The target is the nitrogen regulation associated phosphocarrier protein kinase/phosphorylase of Enterobacteriaceae, possibly just one domain of it.

Target sequence: MASIYDSLHPAMLRALSMIAQEAEKHGLDLRLCGEMAGDPMCVAILIGLGYRHLSMNGRSVARVKYLLRHIDFEDAQTLARRSLEAQMATEVRHQVAAFMERRGMGGLIRGGL

Starting antibody Fv, with heavy (H:) and light (L:) chains each numbered sequentially and unprefixed residues belonging to the target: VH: DVQLQESGPSLVKPSQTLSLTCSVTGDKVTNYMWSWIRKFPGNRLEYMGYVFYKGDSFYNPSLKSRISITRDTSKNQYYLDLNSVTTEDTATYYCANVGDDYWGQGTLVTVSA VL: DIVLTQSPATLSVTPGNSVSLSCRASQSIYNELHWYQQKSHESPRLLIKFAKTLVSGIPSRFSGSGSGTDFTLSINSVETEDFGMYFCQQALSAFMTFGGGTKLEIK

All structures and binding changes here come from a computational model, not from measurement.

Q: In CDR-L1, L:Tyr30 rests against Thr78 and Arg81, and L:Glu32 forms a salt bridge with Arg103. What happens on changing tyrosine 30 to phenylalanine and glutamate 32 to arginine?

A: Predicted affinity falls sharply, and the model finds no reliable binding arrangement. Placing a positive charge opposite Arg103 is a likely cause, though the lost hydroxyl may also matter.

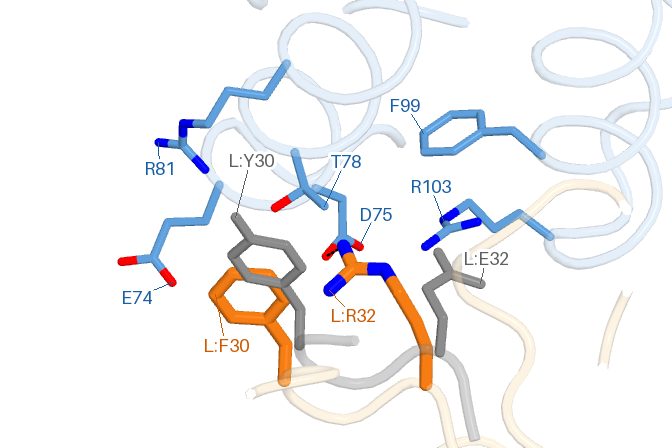
L:Glu32 to arginine and L:Tyr30 to phenylalanine near Glu74, Asp75, Thr78, Arg81 and Arg103, with old side chains gray, new ones orange and target residues blue. Dashes in these pictures mark polar contacts in a single prediction; the text follows the consensus of the predictions, so the two can differ.

Q: H:Asp56 in CDR-H2 grazes His94, while L:Asn31 in CDR-L1 grazes Asp75 and Arg103. How does aspartate 56 to asparagine fare with asparagine 31 to serine?

A: The design comes out far behind in the prediction, with its placement uncertain. Such faint original contacts do not explain so large a loss.

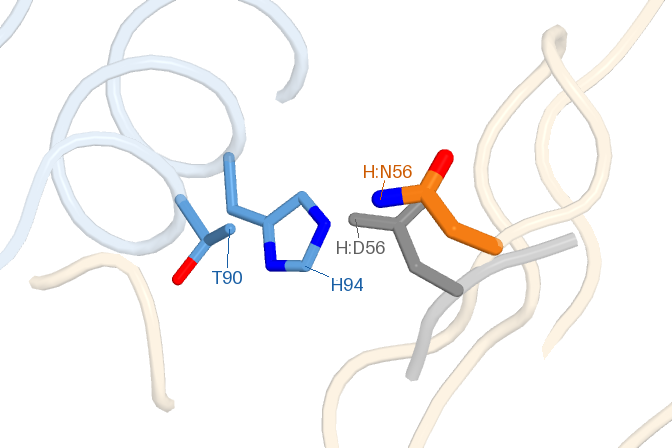
H:Asp56 to asparagine, beside Thr90 and His94.

Q: H:Tyr32 in CDR-H1 sits at the edge of Arg110. What about tyrosine 32 to lysine, plus aspartate 56 to glutamate at H:Asp56 near His94?

A: The calculation disfavors the pair and yields no dependable complex. Lysine may be repelled by Arg110, or the longer acid may fit poorly.

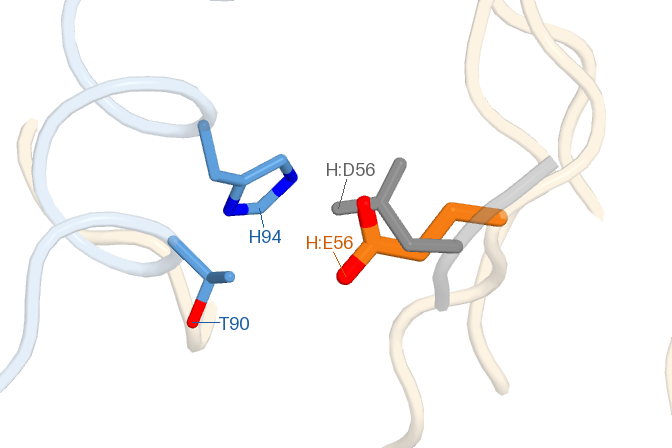
H:Asp56 to glutamate, with Thr90 and His94.

Q: H:Ser57 in CDR-H2 brushes His94, and L:Ser93 in CDR-L3 brushes Arg82 and Gln95. What follows from serine 57 to arginine and serine 93 to leucine?

A: Predicted affinity is about level, so the baseline stays. L:Leu93 lies against Arg82, while H:Arg57 remains marginal. Extra nonpolar contact with a charged residue seems to offer little here.

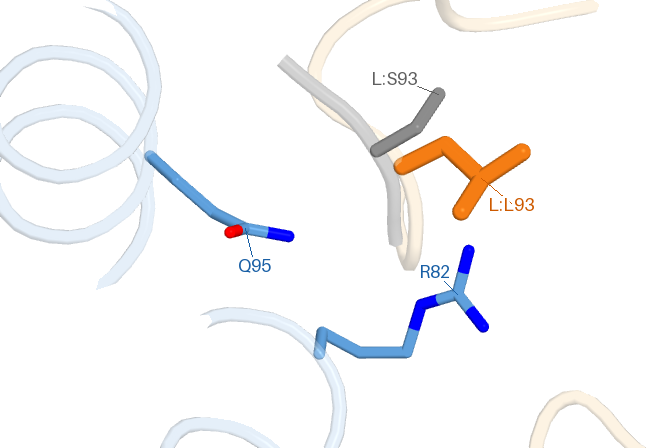
L:Ser93 to leucine, near Arg82 and Gln95.

Q: Take L:Tyr30, on Thr78 and Arg81, and L:Ser93, just reaching Arg82 and Gln95. What do tyrosine 30 to arginine and serine 93 to glutamate do?

A: They are predicted to be tolerated, without displacing the baseline. L:Arg30 forms salt bridges with Glu74 and Asp75, and L:Glu93 forms one with Arg82. These charge pairs may only repay the loss of the tyrosine's packing.

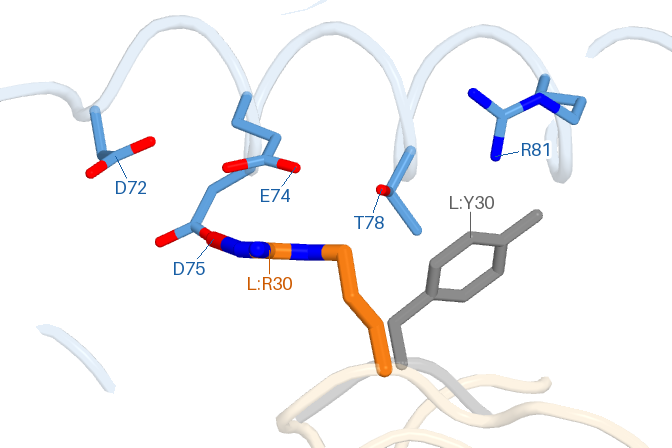
L:Tyr30 to arginine, among Asp72, Glu74, Asp75, Thr78 and Arg81.

Q: H:Tyr53 in CDR-H2 hydrogen-bonds to Glu101 and packs against it, Ile109 and Arg110; H:Asp56 skims His94. How about tyrosine 53 to histidine with aspartate 56 to phenylalanine?

A: This is predicted to be very damaging, and no trustworthy structure emerges. Histidine probably cannot match the tyrosine's reach, and phenylalanine may be too bulky for its spot.

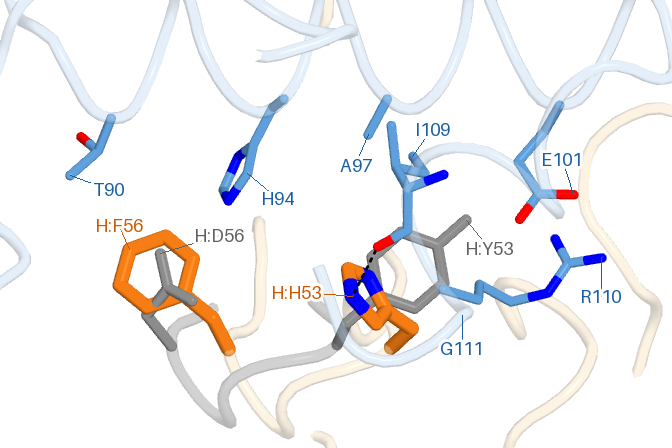
H:Tyr53 to histidine and H:Asp56 to phenylalanine, with His94, Glu101, Ile109 and Arg110.

Q: L:Ala91 in CDR-L3 nestles against Arg102, and L:Tyr30 covers Thr78 and Arg81. What comes of alanine 91 to aspartate and tyrosine 30 to glutamine?

A: Predicted affinity is lower, and the binding geometry is unresolved. An acid beside arginine sounds attractive, but there may be too little room, and glutamine gives up the ring's broad surface.

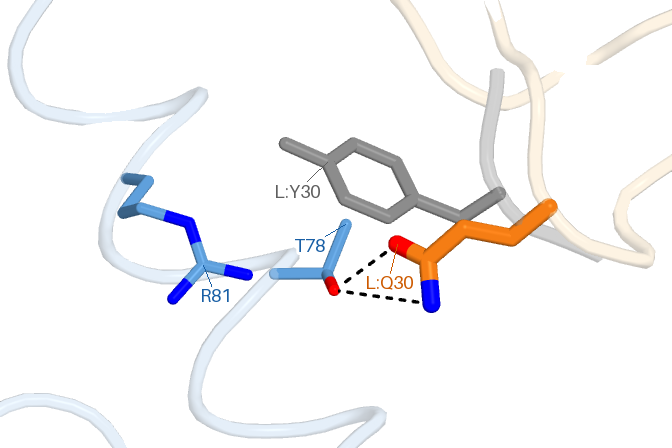
L:Tyr30 to glutamine, beside Thr78 and Arg81.

Q: H:Asn31 in CDR-H1 makes a hydrogen bond involving backbone with Arg110, and H:Val98 in CDR-H3 touches Ala98. What about asparagine 31 to tyrosine and valine 98 to tryptophan?

A: The prediction hardly moves, and neither is kept. H:Tyr31 leans on Arg110, and H:Trp98 spreads across Ala98, Glu101 and Arg102. The hydrogen bond goes, as does L:Ala91's contact with Arg102, so gains and losses may cancel.

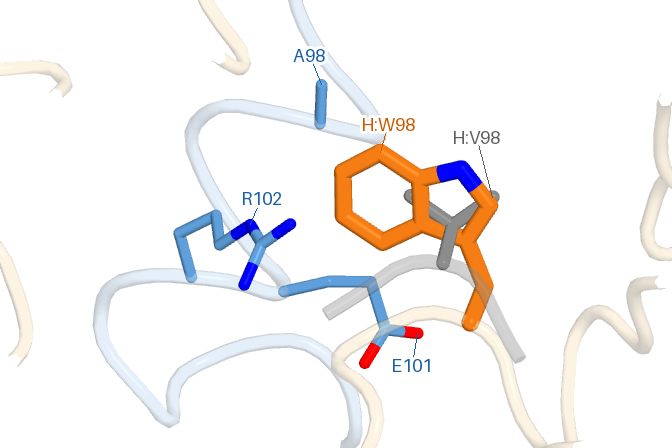
H:Val98 to tryptophan, by Ala98, Glu101 and Arg102.

Q: H:Tyr50 in CDR-H2 lies against His94, and L:Phe50 in CDR-L2 against Arg102 and Arg103. How do tyrosine 50 to leucine in the heavy chain and phenylalanine 50 to tyrosine in the light chain fare?

A: The calculation strongly disfavors them and cannot place the antibody with confidence. His94 may need the aromatic partner, or the added hydroxyl may crowd the arginines.

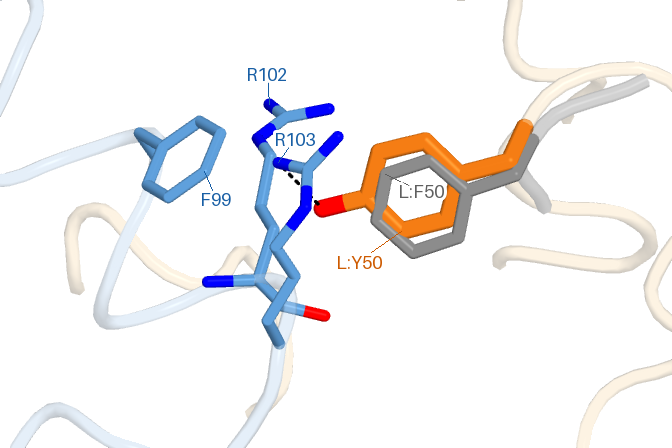
L:Phe50 to tyrosine, with Phe99, Arg102 and Arg103.

Q: H:Phe52 in CDR-H2 packs against His94 and Ala97, while H:Tyr32 only skims Arg110. What is the effect of phenylalanine 52 to tyrosine with tyrosine 32 to histidine?

A: Predicted affinity rises, and this design becomes the baseline. H:Tyr52 keeps the ring's contacts and also reaches Arg93, whereas H:His32 has no stable partner. The extended contact is a plausible reason, but neither substitution is tested alone.

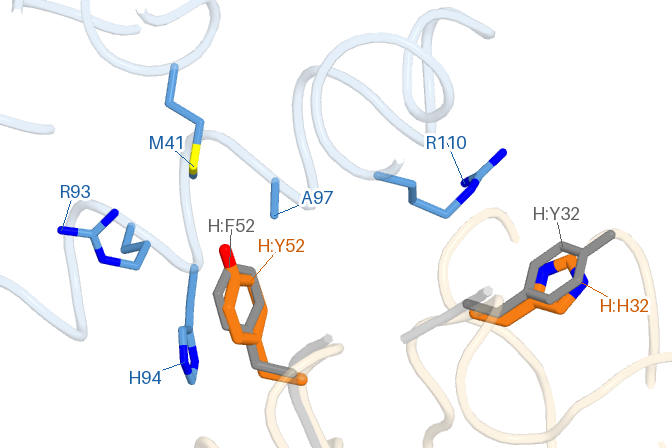
H:Phe52 to tyrosine and H:Tyr32 to histidine, with Arg93, His94, Ala97 and Arg110.

Q: In this baseline, L:Tyr30 packs on Thr78 and Arg81 and hydrogen-bonds to the latter; H:Ser57 grazes His94. What about tyrosine 30 to glutamate and serine 57 to arginine?

A: The design comes out behind in the prediction. L:Glu30 hydrogen-bonds to Thr78 and pairs with Arg81, while H:Arg57 finds no lasting contact. H:Lys54 gains a contact with Leu113, but H:Asp56 loses a hydrogen bond to His94. The salt bridge may be a poor exchange for the ring.

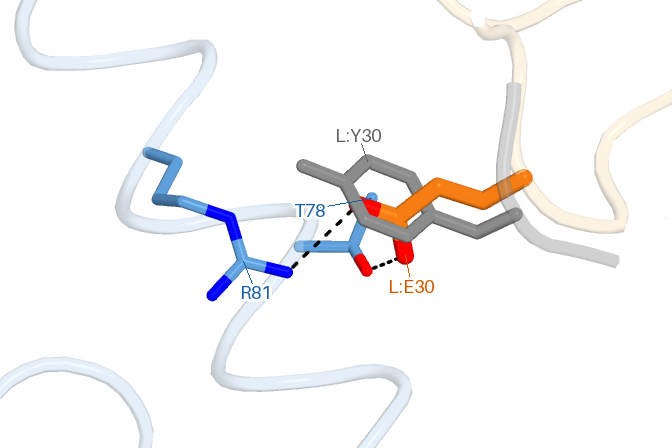
L:Tyr30 to glutamate, next to Thr78 and Arg81.

Q: H:Asp56 hydrogen-bonds to His94 in the baseline, and L:Ala94 in CDR-L3 brushes Gln95. What do aspartate 56 to serine and alanine 94 to methionine bring?

A: Predicted affinity is essentially unchanged, and the baseline holds. H:Ser56 only grazes His94, L:Met94 has no steady partner, and H:Tyr52 leaves Arg93. Neither the aspartate's bond nor the Arg93 contact appears essential.

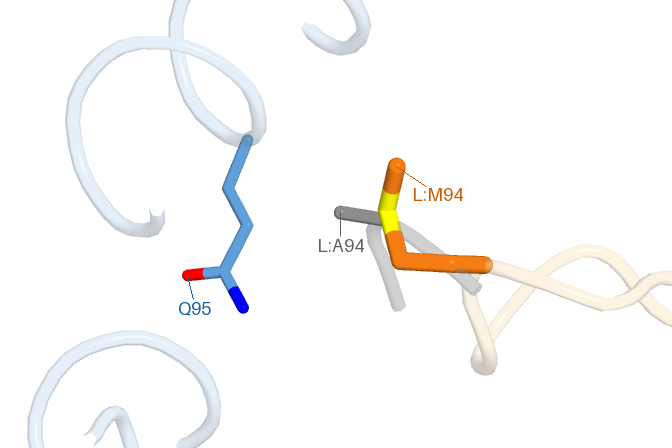
L:Ala94 to methionine, near Gln95.

Q: With H:Asp56 bonded to His94 and L:Tyr30 engaging Thr78 and Arg81, what happens with aspartate 56 to alanine and tyrosine 30 to isoleucine?

A: Predicted affinity falls. H:Ala56 loses touch with the target, and L:Ile30 retains only Thr78. L:His34 and L:Gln89 gain hydrogen bonds to Arg102 and L:Ala94 meets His94, but H:Tyr50, H:Tyr53 and H:Val98 lose packing on His94, Glu101 and Ala98, respectively. The antibody seems to shift at the heavy chain's expense.

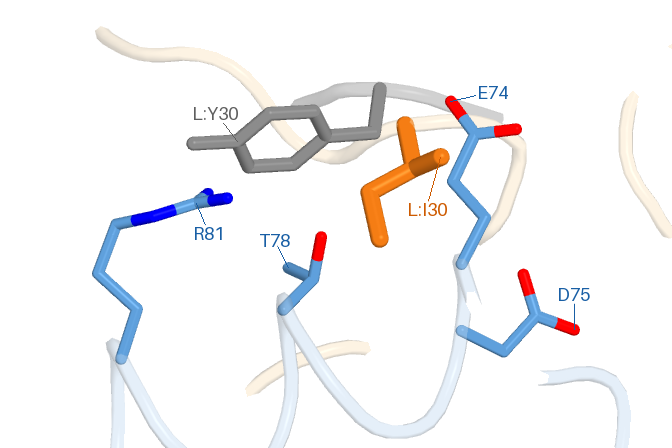
L:Tyr30 to isoleucine, with Glu74, Asp75, Thr78 and Arg81.

Q: L:Phe50 lies on Arg102 and Arg103, and L:Leu92 in CDR-L3 on Arg82. How does phenylalanine 50 to tryptophan fare alongside leucine 92 to phenylalanine?

A: The pair is predicted to be damaging. L:Trp50 keeps the same partners, while L:Phe92 adds Thr78 and a backbone-mediated hydrogen bond with Arg82. However, L:Tyr30 loses its hydrogen bond to Arg81, suggesting that the added bulk disturbs neighboring residues.

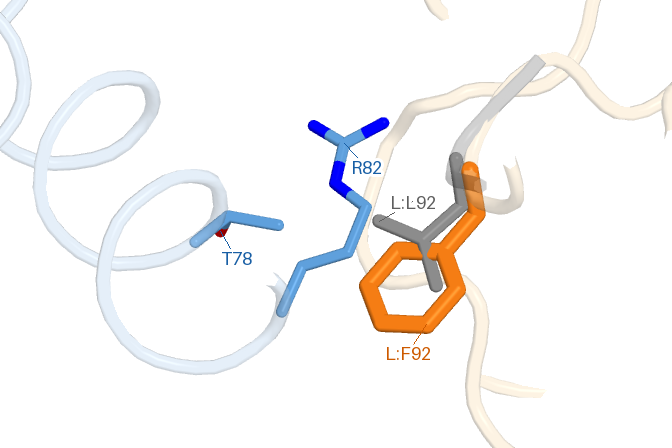
L:Leu92 to phenylalanine, beside Thr78 and Arg82.

Q: H:Met33 in CDR-H1 rests on Ala97, and the framework residue L:Lys49 just reaches Arg102. What about methionine 33 to isoleucine with lysine 49 to tyrosine?

A: Predicted affinity is much lower, with no well-defined complex. Branched isoleucine may fit the helix less well than flexible methionine, or tyrosine may crowd Arg102.

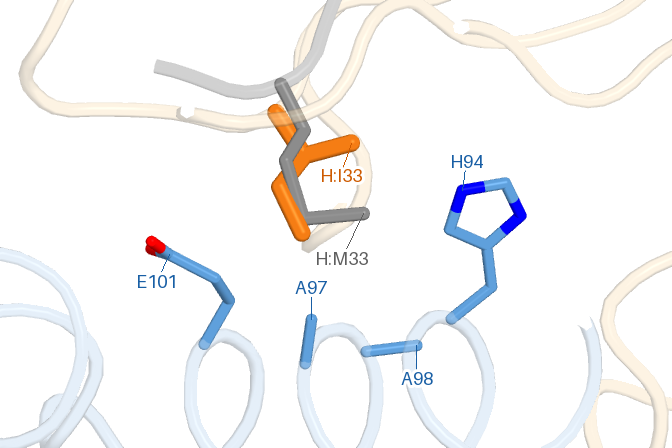
H:Met33 to isoleucine, with His94, Ala97, Ala98 and Glu101.

Q: L:Asn31 makes glancing contact with Asp75, as L:Ser93 does with Arg82. What results from asparagine 31 to arginine and serine 93 to aspartate?

A: The calculation favors this design, which becomes the baseline. L:Arg31 forms salt bridges with Asp72 and Asp75, L:Asp93 forms one with Arg82, and L:Ala94 now touches His94. The likely benefit is matching charges while keeping L:Tyr30, which the earlier arginine and glutamate pair gave up.

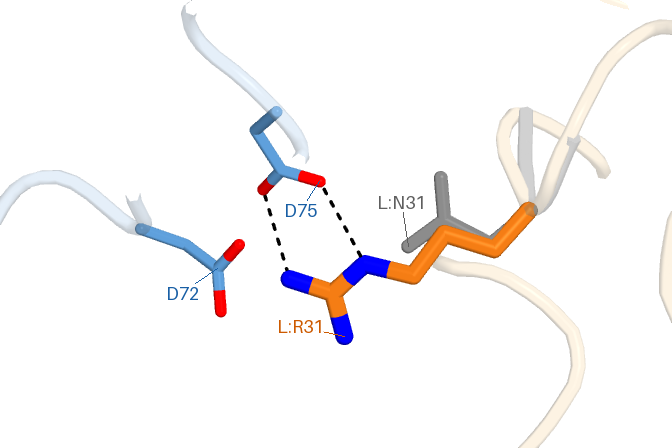
L:Asn31 to arginine, facing Asp72 and Asp75.

Q: H:Phe58 in CDR-H2 packs against His94, and H:Gly99 in CDR-H3 skims Glu101 and Arg102. How do phenylalanine 58 to leucine and glycine 99 to serine perform?

A: They are predicted to be advantageous, and both enter the baseline. H:Leu58 and H:Ser99 touch the same residues as before, so the contacts do not explain the gain. Serine might stiffen the loop.

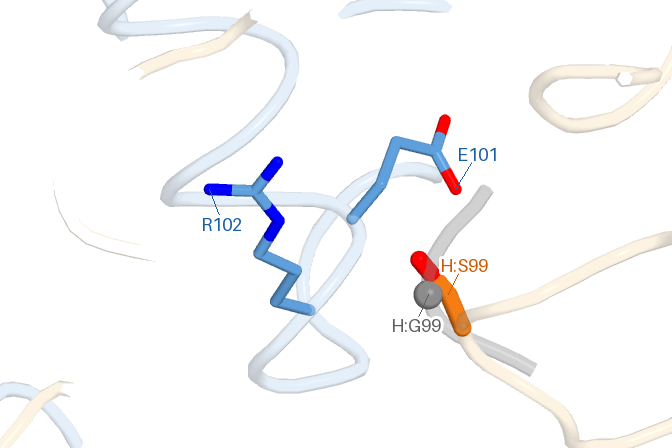
H:Gly99 to serine, near Glu101 and Arg102.

Q: L:Leu92 packs on Arg82 and L:Asp93 pairs with its charge, with hydrogen bonds involving backbone to Gln95 and Arg102, respectively. What about leucine 92 to methionine and aspartate 93 to serine?

A: This design comes out behind in the prediction. L:Met92 touches Thr78 and Arg82, but L:Ser93 only brushes Arg82, and both hydrogen bonds disappear. L:Tyr30 leaves Arg81 for Glu74 and Asp75, while H:Tyr50 and L:Ala91 lose hydrogen bonds to His94 and Arg102. The salt bridge may have been steadying this network.

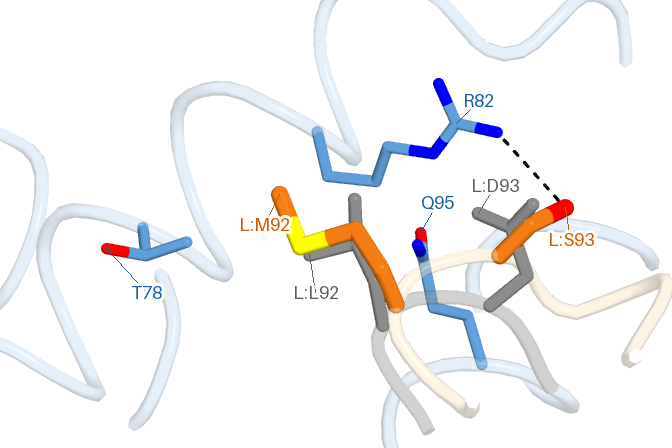
L:Leu92 to methionine and L:Asp93 to serine, with Thr78, Arg82 and Gln95.

The best design overall carries H:His32, H:Tyr52, H:Leu58, H:Ser99, L:Arg31 and L:Asp93. Its modelled interface is confident, and it comes out far ahead of the start in the prediction.

Final sequence: VH: DVQLQESGPSLVKPSQTLSLTCSVTGDKVTNHMWSWIRKFPGNRLEYMGYVYYKGDSLYNPSLKSRISITRDTSKNQYYLDLNSVTTEDTATYYCANVSDDYWGQGTLVTVSA VL: DIVLTQSPATLSVTPGNSVSLSCRASQSIYRELHWYQQKSHESPRLLIKFAKTLVSGIPSRFSGSGSGTDFTLSINSVETEDFGMYFCQQALDAFMTFGGGTKLEIK

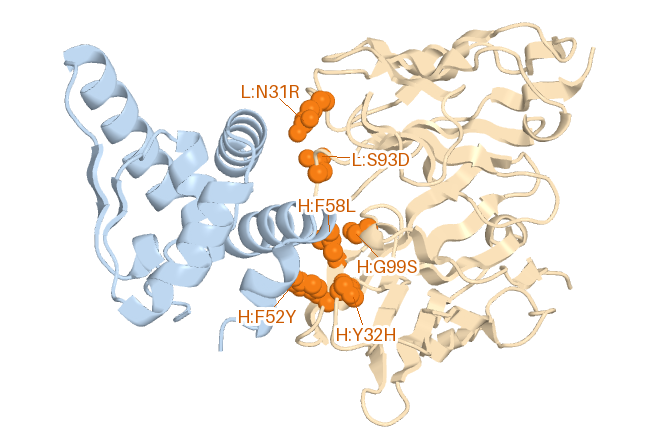
The final complex, with the target pale blue, the binder pale orange and the changed side chains as orange spheres.

On the light chain, the predictions favor matched charges: L:Arg31 for Asp72 and Asp75, L:Asp93 for Arg82, and L:Glu32 for Arg103, despite its closeness to the like-charged Asp75. Around these, they favor L:Tyr30 on Thr78 and Arg81, L:Phe50 across Arg102 and Arg103, and modestly sized L:Ala91, L:Leu92 and L:Ala94, which make backbone-mediated hydrogen bonds with Gln95 and Arg102.

On the heavy chain, they favor rings that can also hydrogen-bond, with nonpolar support. In the final model, H:Tyr50 and H:Leu58 meet His94, H:Tyr52 and H:His32 bond to Glu101, H:Asn31 and H:Tyr53 engage Arg110, and flexible H:Met33 covers Ala97 and Ala98.

The predictions argue against reversing the charge opposite Arg103, enlarging the side chains near Arg82 and Arg102, or giving up well-seated tyrosines, although every such lesson rests on paired substitutions. This target appears to reward complementary charges added where contact is faint, with the surrounding packing left in place.